Biochemist: How does a nanobody grip a helical surface that mixes greasy isoleucines and leucines with acidic and basic side chains? It has to cover the hydrocarbon without stranding a charge. The target is an Arc-like DNA binding domain-containing protein from Pseudomonadaceae.

The target sequence is: MTTATKRKPAVRKAAHEDEKFVVRFPKGLRPQIAEAAKQAHRSMNAEIIIRMGRTLELEDEVFRLQRVIDQLLAANDEPSRSTGRPVQEIHA

The starting nanobody is: QVQLVETGGGLVQPGGSLRLSCTASGFTSTIFYGTWYRQAPGKQRELVAVIILRRGLTNYTDSVRGRFTISRDNTKNMVYLQMNSLKPEDTAVYYCNVGTNSSWGQGTQVTVSS

In silico complex, binder last:
Amino acid sequence: MTTATKRKPAVRKAAHEDEKFVVRFPKGLRPQIAEAAKQAHRSMNAEIIIRMGRTLELEDEVFRLQRVIDQLLAANDEPSRSTGRPVQEIHA
Amino acid sequence: QVQLVETGGGLVQPGGSLRLSCTASGFTSTIFYGTWYRQAPGKQRELVAVIILRRGLTNYTDSVRGRFTISRDNTKNMVYLQMNSLKPEDTAVYYCNVGTNSSWGQGTQVTVSS
């Protein structure tokens, strides 16, 4: 990563410093993820990053929506006002 | 139905810079990641960069790492690609994709002529 051909103050090739971790897949999973990556025109590394990142974002959104549901249910505890449970708003 | 519009392409000399913009419209709620792809003549479309939108985490293909920067504006449903130190091999049509479906825009042509 570091080159010595011209001395430069920490030019942000260090912004390139990725964290590494070796993943051991159960038999059969690696080829399935590799095929998904191929279909999406990206490396297996990119495919994993996208799936993991998306999952974290989805979990945050589920937590937020659960809090909204809890607040709506508490506000809608008045018995005679509702014909059914409130319809959950879908955020796609 | 998400519609994508890429802008910012053009003709530039090697070493130059361009900034691409991707505007998503239509049903855009809860987009979780954004990507830029490119397709050079006679080649398959390839991923260039990805951003995980709320956390701001990024990743790049090796050939652009250190030269390109993907970013976003979550309040405007926009994803950007700042391209610096452009090379002739960066010549391609650039496409964005922002999340939950496979909709592609028209793309924006980037030509780096030497």

Structural biologist: The structures and every shift in binding come from computation, not measurement. Numbering is sequential along each chain, with no antibody scheme. Each variant is compared with the template, the best design so far.

Biochemist: What does Phe27→Leu/Ser29→Gly/Arg55→Ser do to the starting binder?

Structural biologist: It is predicted to diminish binding sharply, and no reliable complex emerges. Phe27 and Ser29 in CDR1 have no steady target contact, whereas Arg55 in CDR2 forms salt bridges with the target's Glu57 and Asp60. Losing that charge is a plausible cause, though the CDR1 edits could also disturb their loop.

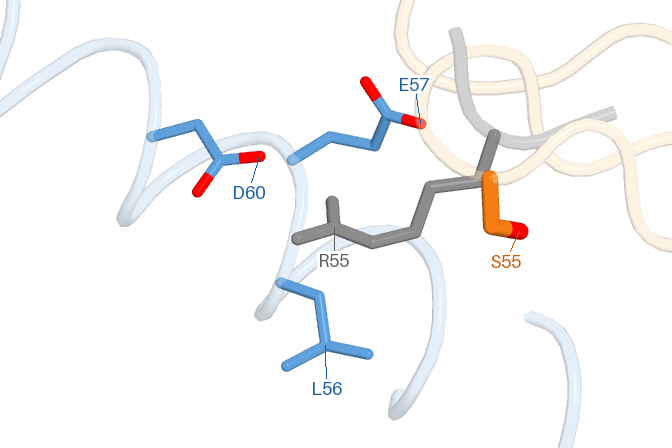
Arg55→Ser is laid onto the earlier pose beside target Leu56, Glu57 and Asp60, with the old side chain gray, the new one orange and target residues blue. Only one of the repeated predictions is pictured each time, with dashes for its possible hydrogen bonds; the text follows the consensus of the predictions, so the two can differ.

Biochemist: And Thr30→Asn/Leu53→Thr/Arg55→Ser?

Structural biologist: Predicted affinity falls steeply, with the binder's placement uncertain. In the template, Thr30 only grazes target Glu61 and Leu53 only grazes target Glu57. Arg55 has the most to lose, but its share cannot be separated here.

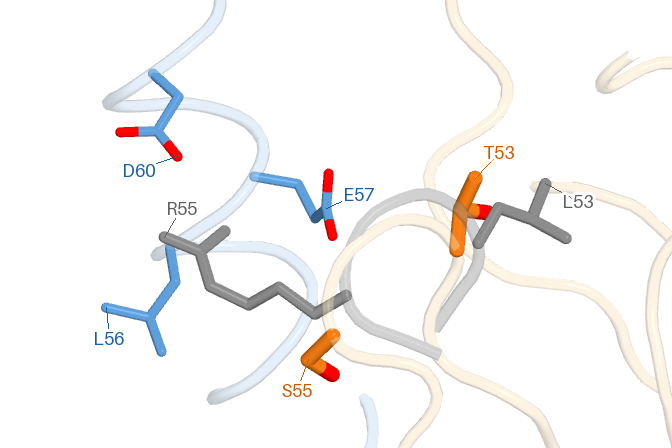
Arg55→Ser and Leu53→Thr are shown with target Leu56, Glu57 and Asp60.

Biochemist: What about Phe27→Ile/Tyr33→Pro/Leu53→Ile?

Structural biologist: That is expected to be a much weaker binder, without a dependable pose. The binder's Tyr33 lies against target Ile50 and Arg54. Proline removes that aromatic surface and constrains the backbone, which may matter more than the edits at the peripheral positions 27 and 53.

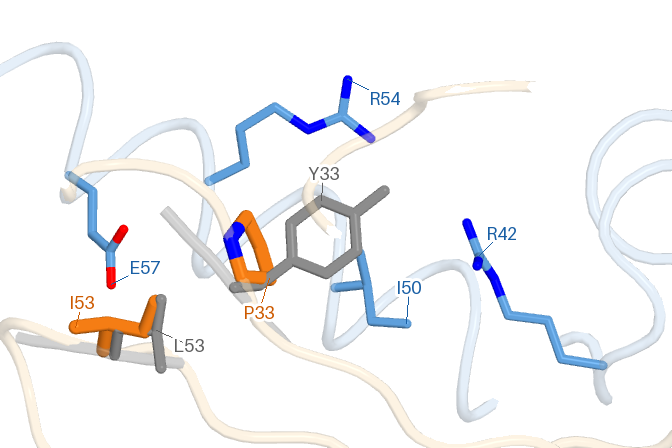
Tyr33→Pro and Leu53→Ile are shown with target Arg42, Ile50, Arg54 and Glu57.

Biochemist: What happens with Thr100→Asp in CDR3?

Structural biologist: Predicted binding is improved. The threonine has no lasting partner, but the aspartate forms salt bridges with target Arg42 and Arg54, so a carboxylate seems to suit this basic patch. The binder's Thr30 also gains a hydrogen bond to target Glu61. This variant becomes the template.

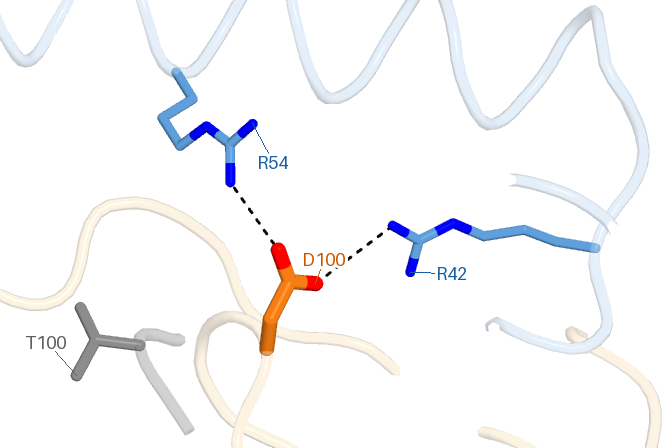
Thr100→Asp is shown with target Arg42 and Arg54, the old binder laid onto the new pose.

Biochemist: How about Thr30→Ser?

Structural biologist: Predicted binding is essentially unchanged. Serine keeps a hydroxyl but only brushes target Glu61, giving up the hydrogen bond. That bond apparently contributes little, and Thr30 stays.

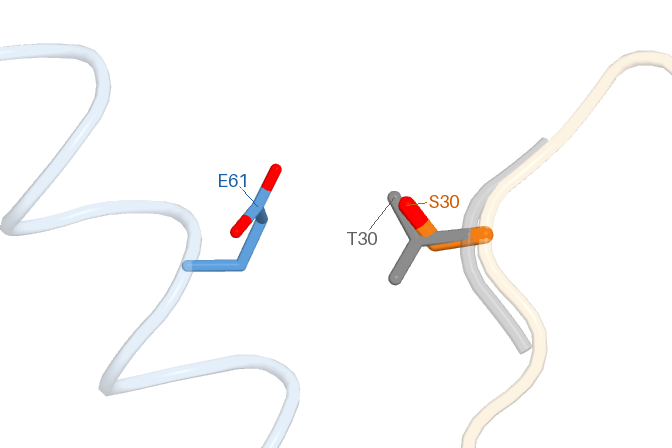
Thr30→Ser is shown beside target Glu61.

Biochemist: And Val50→Tyr/Leu53→Arg/Arg55→Val, all in CDR2?

Structural biologist: It is a far poorer predicted binder, and its position on the target is unresolved. The binder's Val50 rests on target Ile50, where tyrosine may be too bulky. Valine at 55 cannot pair with target Asp60, and the arginine added at 53 does not rescue the combination.

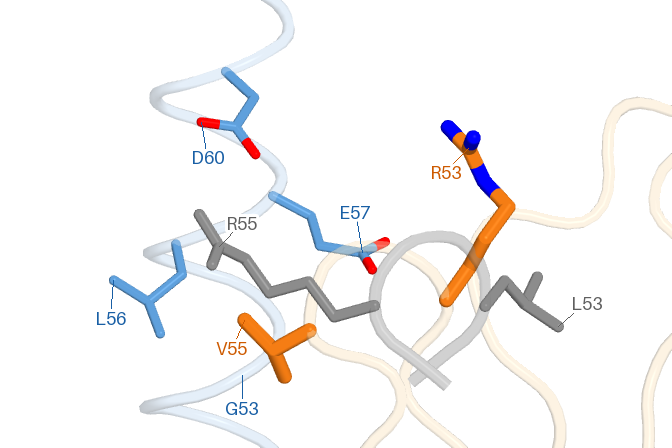
Arg55→Val and Leu53→Arg are laid onto the earlier pose near target Gly53, Leu56, Glu57 and Asp60.

Biochemist: What does Leu53→Phe do?

Structural biologist: Predicted affinity holds about level. Leucine's glancing contact with target Glu57 disappears, and the ring finds no stable partner. Nearby contacts shuffle: the binder's Arg55 gains a salt bridge to target Glu57, while its Thr30 loses the hydrogen bond to Glu61. The template keeps Leu53.

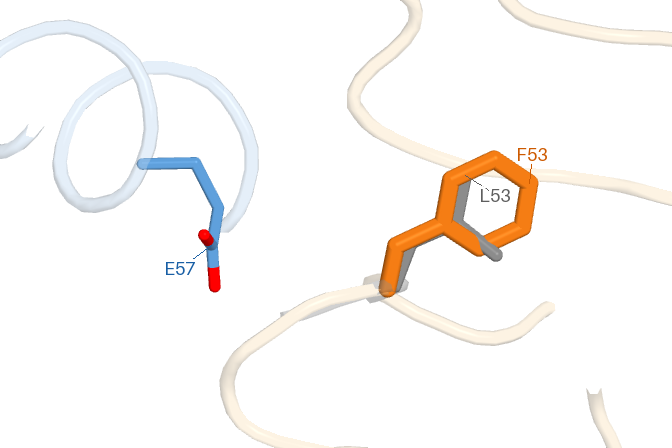
Leu53→Phe is shown beside target Glu57.

Biochemist: And Arg55→Gly alone?

Structural biologist: Predicted binding is greatly reduced, and no trustworthy pose remains. This isolates the binder's Arg55, which lies along target Leu56 and Glu57 and pairs its charged tip with Asp60. Glycine offers neither the packing nor the charge, and may also loosen CDR2.

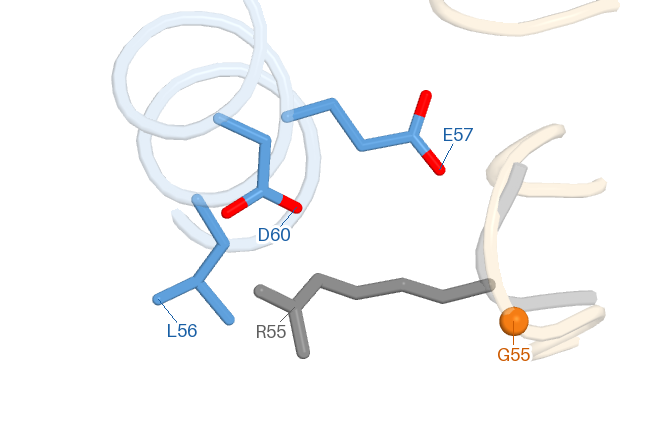
Arg55→Gly is laid onto the earlier pose beside target Leu56, Glu57 and Asp60.

Biochemist: What of Phe32→Met/Ile52→Lys/Arg55→Tyr?

Structural biologist: It is predicted to diminish binding severely, leaving the docking uncertain. The binder's Phe32 covers target Arg54, Glu57, Leu58 and Glu61, and its Ile52 sits against Gly53 and Glu57. The variant trades that ring for a flexible chain, puts a charge at a packing position and removes Arg55. Any of these could be responsible.

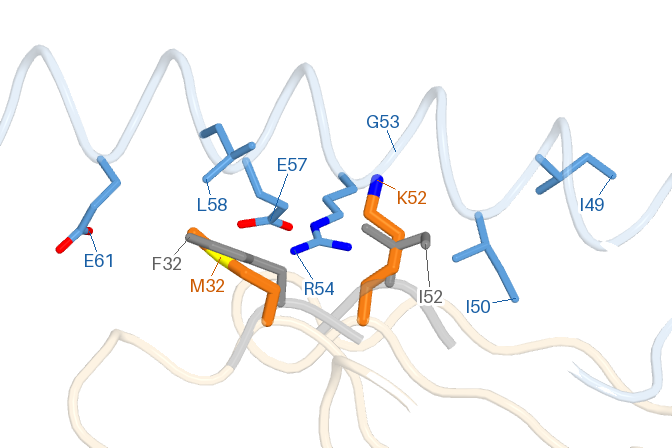
Ile52→Lys and Phe32→Met are shown with target Ile49, Ile50, Gly53, Arg54, Glu57, Leu58 and Glu61.

Biochemist: And Phe32→Ile/Arg54→Tyr/Asn59→Ala?

Structural biologist: Predicted affinity falls a long way, with no convincing complex. Besides the Phe32 ring, this removes the binder's own Arg54, which lies against acidic target Glu57, and shortens Asn59, which touches target Ile49. Keeping Arg55 is evidently not enough, though no single edit can be blamed.

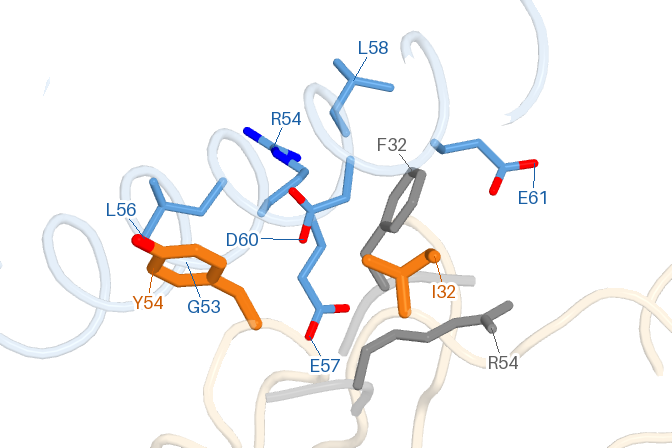
Phe32→Ile and Arg54→Tyr are laid onto the earlier pose near target Arg54, Glu57, Leu58 and Glu61.

Biochemist: How does Leu53→Ile fare by itself?

Structural biologist: It is an equivalent predicted binder, so the template stands. Either isomer just skims target Glu57. This suggests that the loss in the earlier variant containing Leu53→Ile owes more to its companion edits.

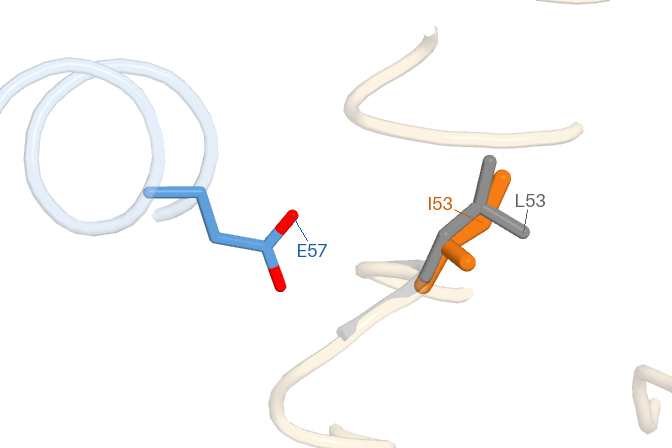
Leu53→Ile is shown beside target Glu57.

Biochemist: What about Tyr33→Phe/Val50→Thr/Ile52→Phe?

Structural biologist: That is expected to be a stronger binder. Phe33 keeps tyrosine's contacts with target Ile50 and Arg54, and Thr50, shaped like valine, still meets target Ile50. Phe52 retains isoleucine's contacts with target Gly53 and Glu57 and also reaches Ile49 and Ile50. Elsewhere, framework Arg45 comes against target His41, and Thr30 loses its hydrogen bond to target Glu61. Wider hydrophobic coverage by Phe52 is a reasonable explanation, but it is not isolated. All three edits enter the template.

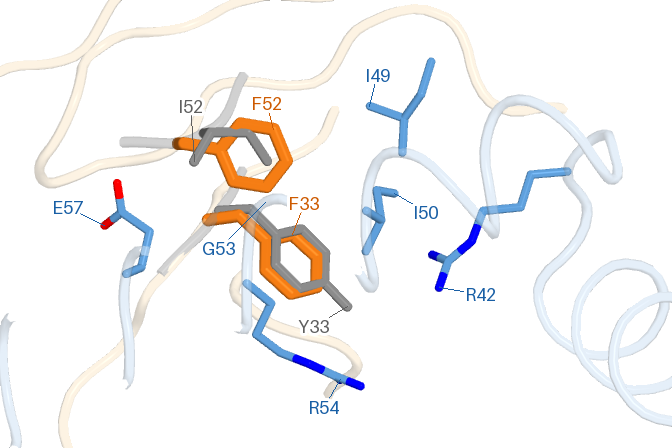
Ile52→Phe and Tyr33→Phe are shown with target Arg42, Ile49, Ile50, Gly53, Arg54 and Glu57.

Biochemist: And Thr30→Ser/Leu57→Ile/Ser102→Asp?

Structural biologist: Predicted binding is about the same. Ser30 hydrogen-bonds to target Glu61, which threonine only grazes, and the binder's Arg54 shifts from target Asp60 to Glu61. Binder positions 57 and 102 have no steady contact before or after. None of these edits is adopted.

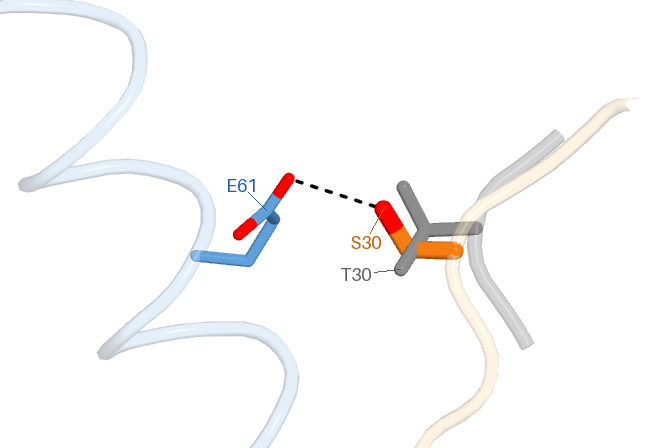
Thr30→Ser is shown with target Glu61.

Biochemist: What does Arg55→Ser do alone on this template?

Structural biologist: It is predicted to diminish binding, although the complex still holds its pose. Serine keeps the backbone hydrogen bond to target Glu57 and adds another hydrogen bond to that residue, but loses the packing against Leu56 and the salt bridge to Asp60. A short polar group seems an incomplete substitute for arginine's reach and charge, so Arg55 stays.

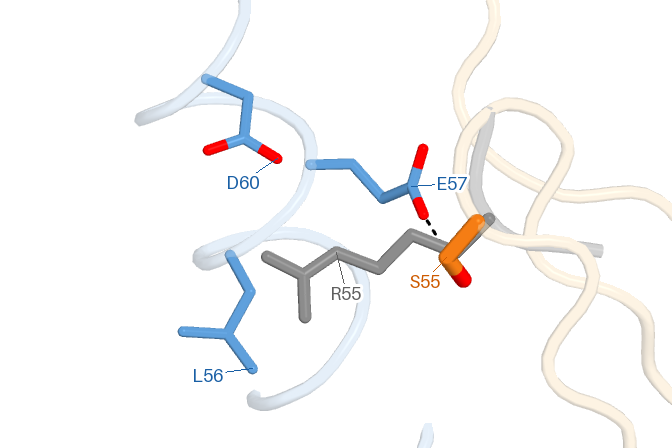
Arg55→Ser is shown with target Leu56, Glu57 and Asp60.

Biochemist: And Thr30→Ser alone on this template?

Structural biologist: Predicted affinity shows no real change. Both side chains make only slight contact with target Glu61. The binder's Arg54 leaves target Asp60, lies against Glu61 and forms a salt bridge with Glu57, but this brings no clear benefit, and the template is retained.

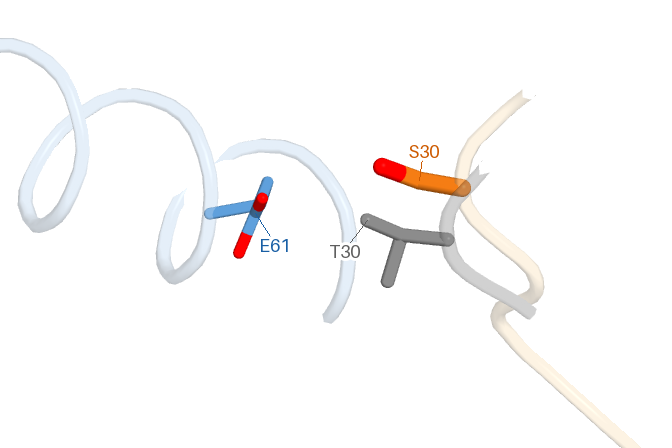
Thr30→Ser is shown next to target Glu61.

Biochemist: What about Thr30→Ser/Gly34→Ala/Leu57→Ile?

Structural biologist: It is expected to bind much as the template does, and is not carried forward. Ser30 loses even the faint touch on target Glu61, while binder positions 34 and 57 remain without steady partners. These modest changes outside the main contacts appear to be tolerated.

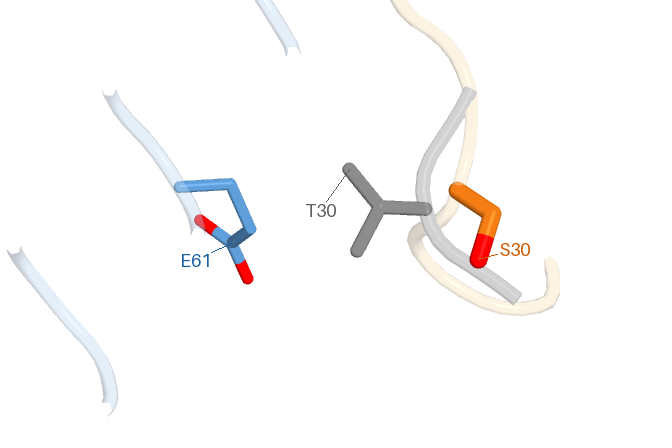
Thr30→Ser is shown near target Glu61.

Biochemist: And Thr30→Ser/Gly99→Asp/Ser102→Asp?

Structural biologist: This is predicted to boost binding, and it becomes the template. Ser30 goes beyond threonine's light touch to lie against target Glu61 and hydrogen-bond to it. The binder's Arg54 moves off target Asp60 and away from the like charge of target Arg64, meeting Glu61 and forming a salt bridge with Glu57. Yet similar gains appear in neutral variants, and CDR3 positions 99 and 102 have no steady contact before or after, so the contacts do not fully explain the result. Gly99→Asp is the only edit not seen earlier and might act on loop shape or overall charge, but it is never tested alone.

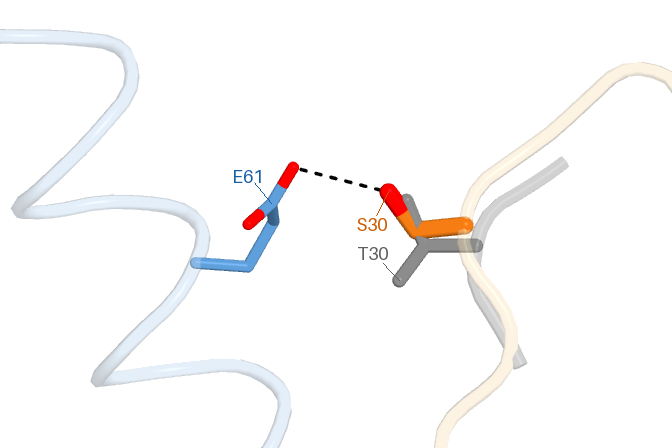
Thr30→Ser is shown together with target Glu61.

Biochemist: Which design is best overall?

Structural biologist: That last variant, a far better predicted binder than the start, with a confidently modelled interface. It carries Thr30→Ser/Tyr33→Phe/Val50→Thr/Ile52→Phe/Gly99→Asp/Thr100→Asp/Ser102→Asp.

Its sequence is: QVQLVETGGGLVQPGGSLRLSCTASGFTSSIFFGTWYRQAPGKQRELVATIFLRRGLTNYTDSVRGRFTISRDNTKNMVYLQMNSLKPEDTAVYYCNVDDNDSWGQGTQVTVSS

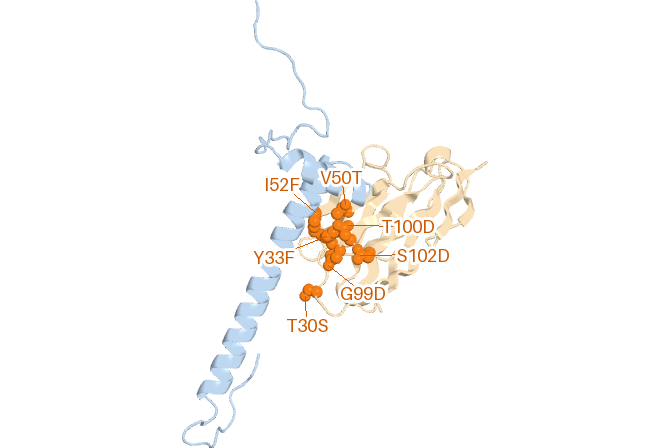
The whole final complex is shown with the target pale blue, the binder pale orange and side chains that differ from the start as orange spheres.

Biochemist: So what does this target want from a binder?

Structural biologist: The predictions favor an aromatic center with matched charges on either side. The binder's Phe32 covers target Glu57, Leu58 and Glu61, Phe33 meets Ile50 and Arg54, and Phe52 spans Ile49, Ile50, Gly53 and Glu57. Beside them, a compact valine or threonine at binder position 50 fits against target Ile50.

On the acidic side, they favor arginine at binder position 55, reaching past target Leu56 to Asp60, while the binder's Arg54 pairs with Glu57 and Glu61. On the basic side, they favor aspartate at binder position 100, whose salt bridge to target Arg42 persists in the final design. Framework Tyr37, Arg45 and Leu47 hold the target's Ala40 to Arg42 stretch, and framework Arg65 meets target His16, though none of these is varied.

Binder positions 30, 53 and 57 tolerate the conservative replacements tried. The clearest thing to avoid is losing Arg55, since every variant without it is a poorer predicted binder. Removing the ring at binder position 32 or 33, placing tyrosine at 50 or 54, or putting lysine at 52 also looks risky, although that evidence comes only from combined edits.